The starting design was an antibody Fv modelled against nitrite reductase [NAD(P)H] from Planctomycetota, possibly a single domain of the enzyme.

Target sequence: MNDDEELCVCFHVNRRKVIQYIRVEKPTRVSQLSECFGAGTGCGWCRPFLKQLMEKEHPESVQLPDSETYQNQRRDYRDKVRNIKPRLGP

Starting design: VH: EVKLEESGGGLVQPGGSMKLSCAASGFTFSDFNMNWVRQSPEKGLEWVAEIFLKPFNYAIYYAESVKERFTILRDDSKSSVYLQMNSLRAEDTGIYYCSRRYAFPSRGGHSQLPVWGAGTTVTVSS VL: DIQMTQSPTSLSASVGETVTITCRTSENIGKHLTWYQQKQGKSPQVLVYNANNLLDGVPSRFSGSGSGTQYSLKINSLQPEDFGTYYCQHFYFDGHTFGGGTKLEIK

Folding the sequences together gives this model.
């Protein structure tokens, strides 16, 4: 994933915006990244990657999937879980 | 038919090590985050660790109380999750459950742990 | 670093009574709160998710409410099977946190 590609697809937040926010605002909790144009507040697919970016001394070194793989995996998983509801059983 | 079965608990000395296993059946294991949660009379339920799916590079989260002492691992080919516990302390004593959840909300559910095993007991005592 | 405080720590009640269990949080958690029931000798089970949504199969005498930093679980007309321990739980970005639990005992 390069810097202009979307990390948080729901709000069209690219990798560069997130890294710049981290460097300037120096958040202490991952949830504070929601102030970066709503990052992580949609479907939540990007949240584990947002955490990795925040925890690294050099966020640009974090290995992210290529954009096509990222979006396909996200779409496929969301479609799979959309209609599943846990039940108290038996 | 969804089943989680923990094993590997027992008695161990302080400073010792132990490895717990959780075998899963009745569902597609690789689609779920796996968690360890422990329970003691003194602290009640306490989340220990979570491991995410392969698309997330198996991202791992630990409670601060166990960080650097415990290691969560998963093996999707065996439908199993493990907890390697090192440098055990008396406060690690309890019933250890594995639990599964979807990585993200389904039908309005956020971050709940809907499916649990029966637990395995760990006793850290001299 | 979200702290979860349940009250009361224990509660004695009779069959047919109505009880309320409270969970307070150290910051606004946006209704990302789950209630669990644990019967003696069993693993926990989900009752309520997102503060006020009853899981399918849970009796309607259970209800959840609250927002911000204060949440409640109400049990109307207690039944013998309702005795056990109740936990609130929160997760959003930063992992899972459980409340200390409320033990509900028969009077």

All structures and effects described here were computed by structure prediction, and binding was never measured. Numbering is sequential along each chain; binder residues are marked VH or VL, and unmarked residues belong to the target.

The heavy chain lay across two helical regions. In CDR-H2, VH F52 and VH F56 covered a hydrophobic patch formed by target W45, P48 and F49. VH D31 formed a salt bridge with K80, while CDR-H3 rested against Y77, V81 and I84 and reached C43 and W45. On the light chain, VL F93 contacted V30, S31, G40 and R47, VL E27 paired with R29, and CDR-L2 ran along the target segment K85 to L88.

The first candidate carried VH D31->N/VH F56->H. Besides its salt bridge, the aspartate had made a backbone hydrogen bond to target Y77, and the phenylalanine had lain against W45, P48 and F49. The pair rendered the binder far less sticky toward the target in the prediction, and the starting design remained the lead. No reliable binding pose emerged. Asparagine keeps the shape of aspartate but not its charge, so loss of the pairing with K80 was a plausible cause, although the two mutations were not separated.

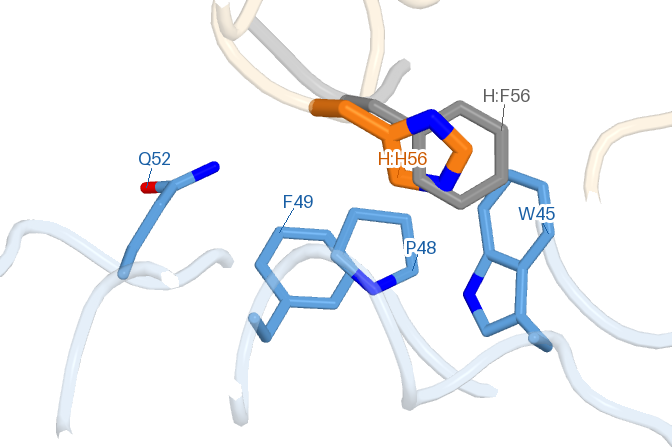
VH F56->H beside target W45, P48, F49 and Q52, with the old side chain in gray, the new one in orange and target residues in blue. Only one of the repeated predictions is pictured each time, with dashes for its possible hydrogen bonds; the description keeps to bonds found in a majority of the models.

The next candidate, VH F56->H/VL H32->D, combined the same change at the W45 patch with one at a CDR-L1 position that had no stable target contact. Predicted affinity rose, and this became the current lead. VH H56 kept the contacts with W45, P48 and F49, as a flat ring can, while VL D32 remained unengaged. Elsewhere, VL Y92 gained contact with S31 and VL D56 lost its packing against R87. Neither mutation could be credited alone, but the tolerance of histidine here pointed to VH D31->N as the likelier cause of the earlier loss.

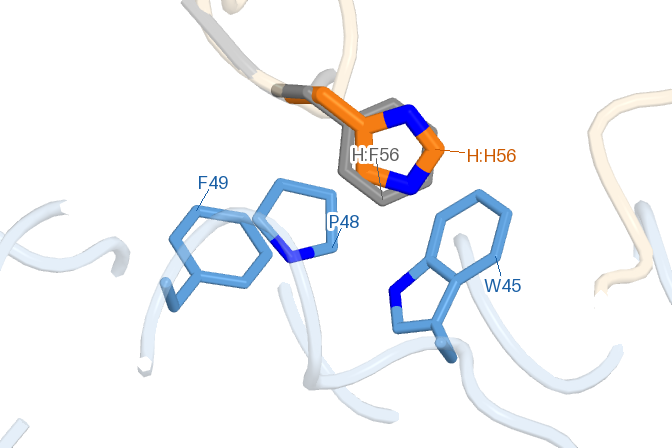
VH F56->H with target W45, P48 and F49.

VH D31->G/VL Y49->I replaced the partner of target K80 and a framework tyrosine that rested on P86. This variant was predicted to bind far worse than the current lead and could not be placed on the target with confidence. Glycine removes the carboxylate and loosens the backbone, which again suggested a need for the salt bridge, though losing the tyrosine ring may have contributed.

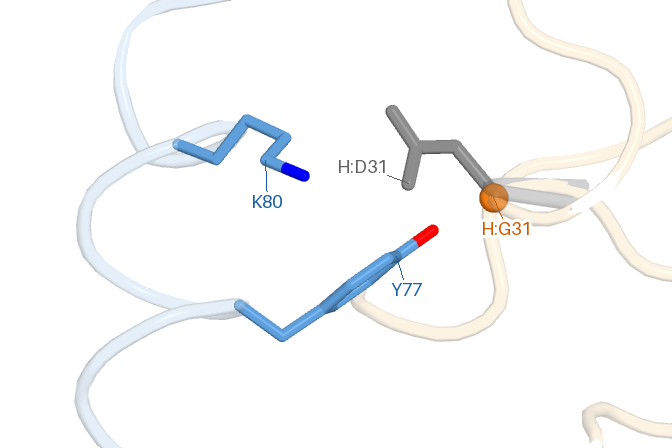
VH D31->G, overlaid on the earlier design's pose, with target Y77 and K80.

VH H56->Y/VH A59->I altered two CDR-H2 residues that both touched target P48, the histidine also meeting W45 and F49. Modelled binding deteriorated sharply versus the current lead, and the pose became uncertain. Both replacements are larger than the originals and may have crowded P48. Phenylalanine had fitted at VH position 56, so a six-membered ring alone was unlikely to be the problem.

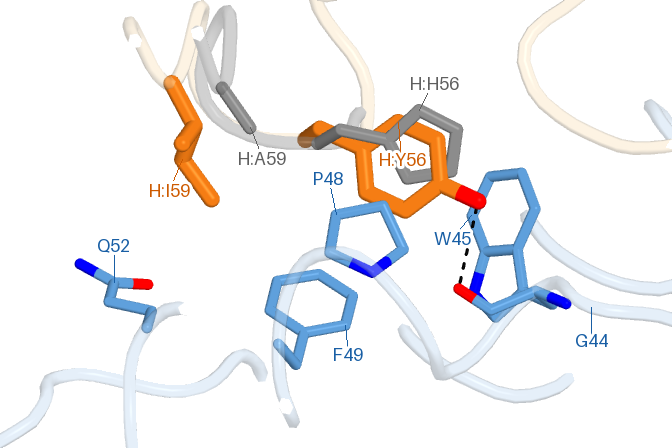
VH H56->Y/VH A59->I with target G44, W45, P48, F49 and Q52.

The single mutation VL D94->K reversed the charge of a CDR-L3 residue that only grazed target R29, V30 and S31. Against the current lead, the variant was computed to bind much more weakly, with no well-defined pose. Repulsion from nearby R29 and K51 was a reasonable inference, since charges interact even where direct contact is sparse.

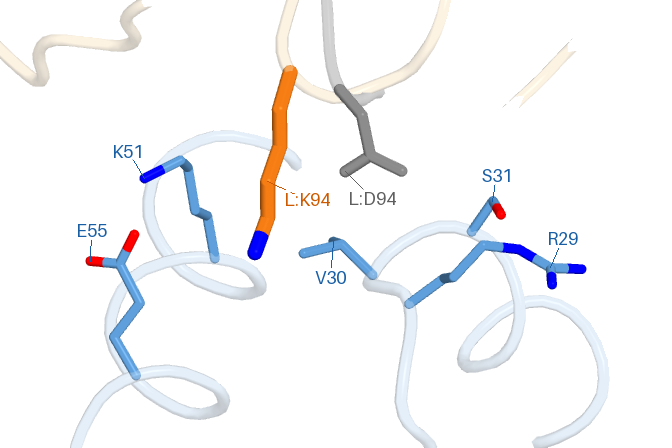
VL D94->K, overlaid on the earlier design's pose, with target R29, V30, S31, K51 and E55.

In VH N57->F/VH Q112->Y, the asparagine had brushed target F49, Q52 and Q63, and the glutamine had leaned on P86. The mutations left predicted binding essentially unchanged and were not kept. VH F57 settled against F49 and P65, whereas VH Y112 retained only a marginal contact with P86. A gain at one site may have offset a loss at the other, or both may have mattered little.

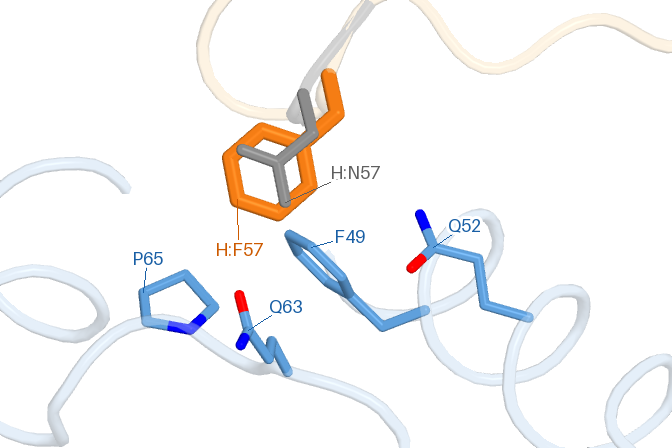
VH N57->F with target F49, Q52, Q63 and P65.

VH F104->R/VL Y49->E exchanged two aromatic residues for charged ones. In the current lead, VH F104 sat against target C43, Y77, R78 and V81, and VL Y49 against P86. Predicted affinity fell steeply, and no dependable pose was obtained. Either charge would probably be costly against these largely nonpolar surfaces, and the arginine would also face R78.

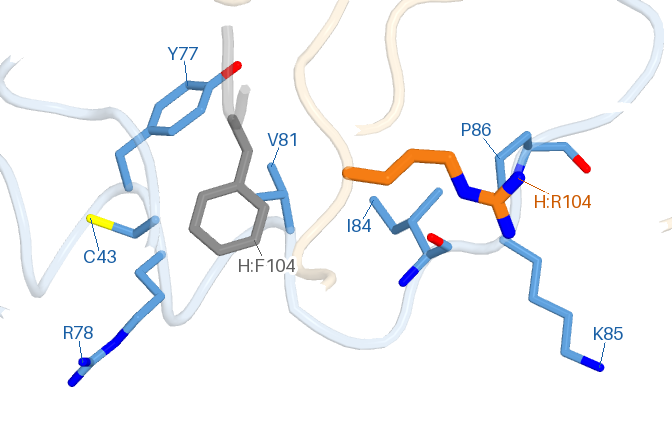
VH F104->R, overlaid on the earlier design's pose, with target residues including C43, Y77, R78 and V81.

VH F104->I/VL F93->W changed the same CDR-H3 residue along with the CDR-L3 phenylalanine that contacted target V30, S31, G40 and R47. The variant was predicted to bind better and became the current lead. VH I104 kept Y77, R78 and V81 and traded C43 for W45. VL W93 preserved the old contacts and extended to A39 and L50. The branched aliphatic side chain apparently suited the first site and the broader indole covered more of the second, although this candidate did not resolve their shares.

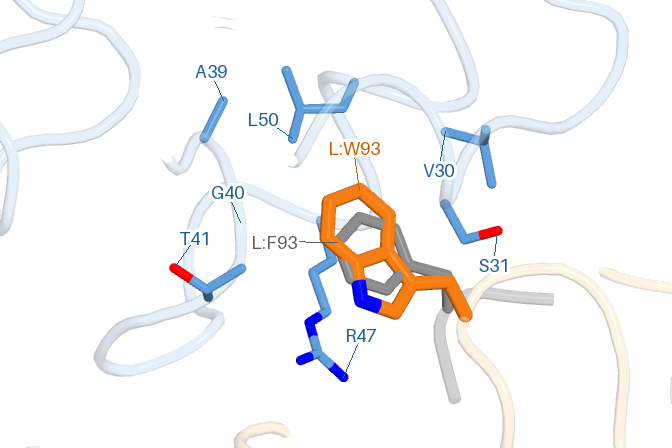
VL F93->W with target V30, S31, A39, G40, T41, R47 and L50.

Next came VH A103->K/VL L55->W. The alanine had lain against target Y77 and made a backbone hydrogen bond to it, and the leucine had contacted P86, R87 and L88. Computed binding deteriorated greatly versus the current lead, leaving no trustworthy pose to inspect. A long, charged lysine may have prevented the close approach to Y77, or the tryptophan may have been too bulky for the target loop.

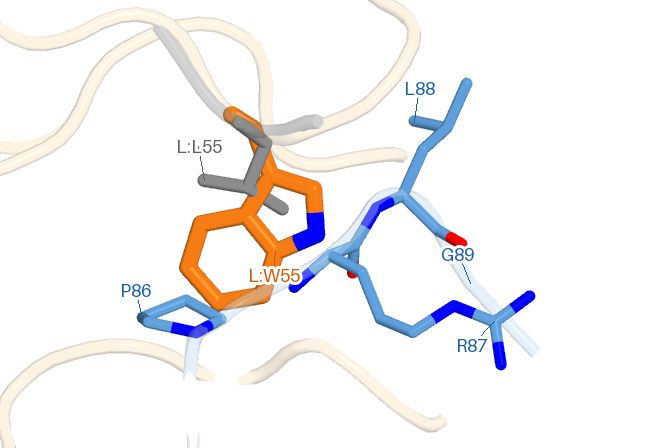
VL L55->W, overlaid on the earlier design's pose, with target P86, R87, L88 and G89.

VL Y49->F/VL L55->P involved two residues on that loop, both touching target P86. The variant and the current lead were predicted to bind about equally, so the lead stood. VL F49 still met P86, suggesting that the hydroxyl was dispensable, and VL P55 kept P86 and R87 but lost L88. A hydrogen bond appeared between the backbones of VL D56 and target P86, VH I104 reached G44, and VL W93 reached S34, all without a net benefit.

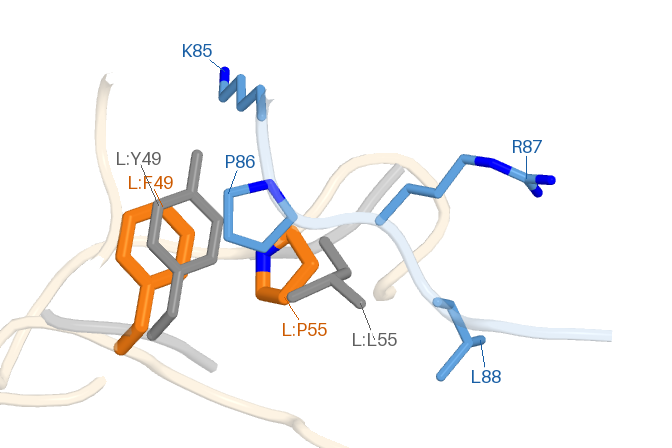
VL Y49->F/VL L55->P with target K85, P86, R87 and L88.

VL F91->I changed a CDR-L3 residue with no persistent target contact. In the model it rendered the binder stickier toward the target, and it was carried forward as the current lead. VL I91 made no stable contact either, but VH L53 gained W45, VH I104 gained G44 and VH H110 gained P86, while VL W93 lost A39 and L50. The effect thus appeared indirect, perhaps because a smaller side chain let the neighbouring loops settle differently.

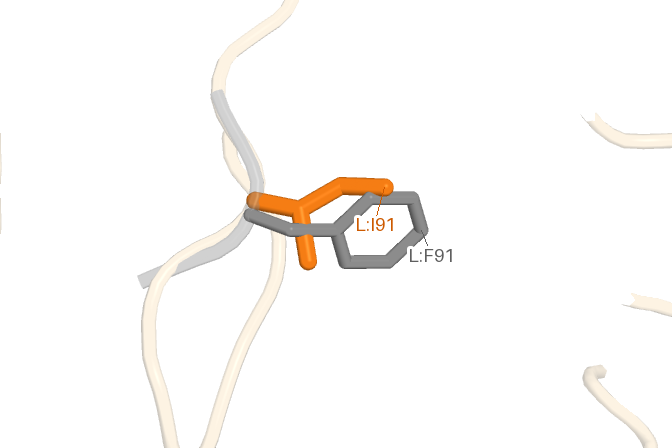
VL F91->I, with no target residue close enough to be drawn.

In VL D56->E/VL W93->H, the aspartate had rested on target R87, and the tryptophan had by then spanned V30, S31, G40, T41 and R47. With these mutations, expected affinity fell a long way. VL H93 held only R47, VL E56 merely skimmed P86 to L88, and VH L53 lost W45. The smaller, more polar ring probably left much of the tryptophan's site uncovered, though a contribution from the glutamate could not be excluded.

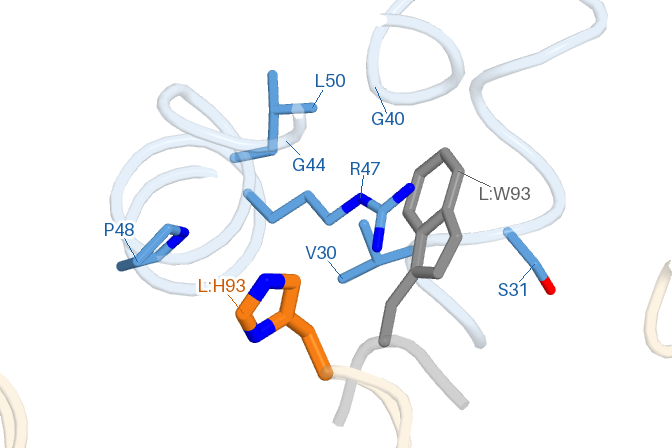
VL W93->H with target V30, S31, G40, G44, R47, P48 and L50.

VL L55->V shortened a leucine that, in the current lead, no longer touched the target consistently. The variant was predicted to bind about as well and was not adopted. The valine was likewise unengaged, which probably explained why the exchange mattered so little.

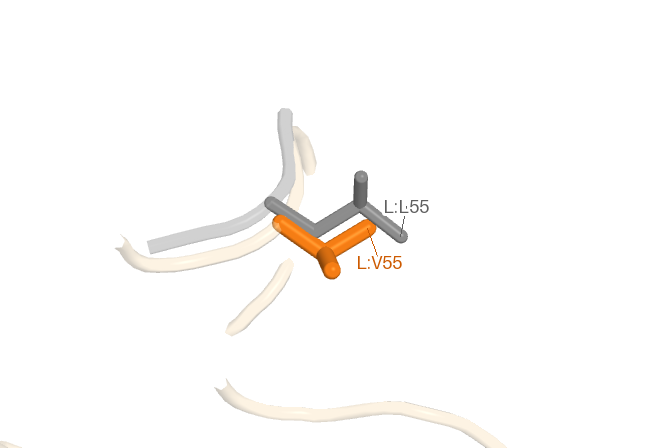
VL L55->V, with no target residue near enough to be shown.

VH S111->V replaced a CDR-H3 serine lying at the fringe of target V81 and I84. Modelled binding held steady versus the current lead, which was retained. The valine formed no lasting contact, so its added hydrophobic surface apparently went unused despite the nonpolar residues nearby.

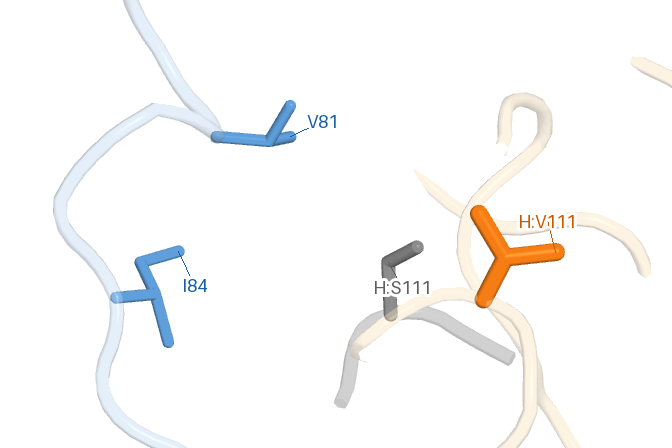
VH S111->V with target V81 and I84.

VL W93->F restored the starting residue at the site formed by target V30, S31, G40, T41 and R47. Compared with the current lead, the variant was computed to bind more weakly. Phenylalanine kept the other contacts but missed T41, and VH H56 lost a hydrogen bond to the backbone of W45. This single mutation isolated a preference for tryptophan, probably because its larger ring system spanned the site and steadied the overall pose.

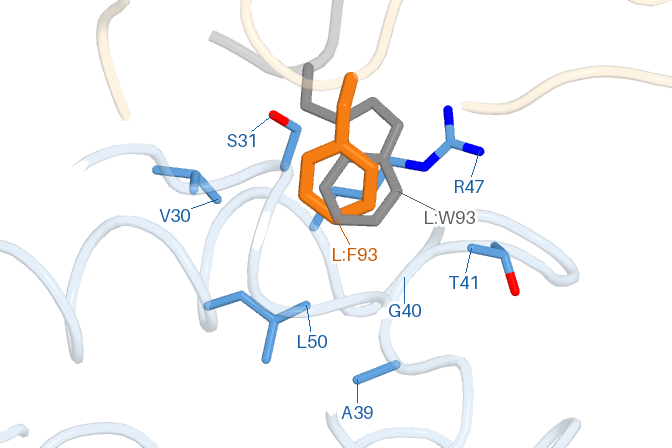
VL W93->F with target V30, S31, A39, G40, T41, R47 and L50.

VL D94->E lengthened an acidic side chain that lay against target V30. It left the binder no more or less sticky in the prediction, and the current lead stood. VL E94 contacted R29 and V30 and formed hydrogen bonds to S31 and to the backbones of V30 and S31. The cost of desolvating and ordering a longer side chain may have cancelled these gains. Together with the lysine result, this suggested that charge mattered more than length here.

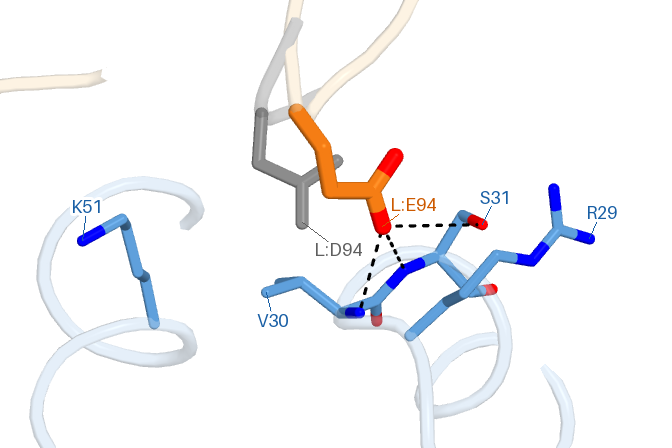
VL D94->E with target R29, V30, S31 and K51.

The best design overall carried VH F56->H/VH F104->I/VL H32->D/VL F91->I/VL F93->W. It was predicted to bind far better than the starting design, with moderate confidence in the modelled interface.

Final design: VH: EVKLEESGGGLVQPGGSMKLSCAASGFTFSDFNMNWVRQSPEKGLEWVAEIFLKPHNYAIYYAESVKERFTILRDDSKSSVYLQMNSLRAEDTGIYYCSRRYAIPSRGGHSQLPVWGAGTTVTVSS VL: DIQMTQSPTSLSASVGETVTITCRTSENIGKDLTWYQQKQGKSPQVLVYNANNLLDGVPSRFSGSGSGTQYSLKINSLQPEDFGTYYCQHIYWDGHTFGGGTKLEIK

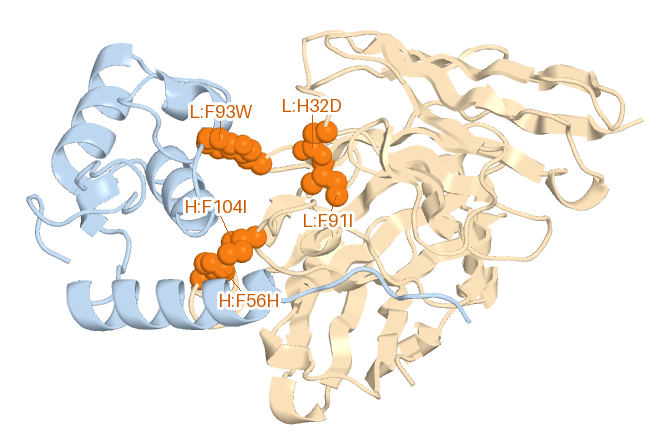
The final complex, with the target in pale blue, the binder in pale orange and the side chains that differ from the start as orange spheres.

The predictions favored a broad aromatic side chain, with tryptophan the best of those tried, at VL position 93 against target V30, S31, G40, T41 and R47. They also favored designs with a hydrophobic residue such as VH I104 between W45, Y77 and V81, and a compact ring such as VH H56 on W45, P48 and F49. An acidic VH D31 facing K80 and a small VH A103 against Y77 appeared worth keeping, although all these heavy-chain preferences rested on paired mutations. Either acidic residue served at VL position 94, and isoleucine at VL position 91 helped without a stable contact of its own.

The predictions disfavored lysine near target R29 and a smaller ring at VL position 93. They also disfavored combinations that removed the charge facing K80, added bulk around P48, or placed charged residues against Y77 and P86. Modest changes at VL Y49, VL L55 and VH S111, and aromatic rings at VH N57 and VH Q112, were tolerated but brought no predicted gain.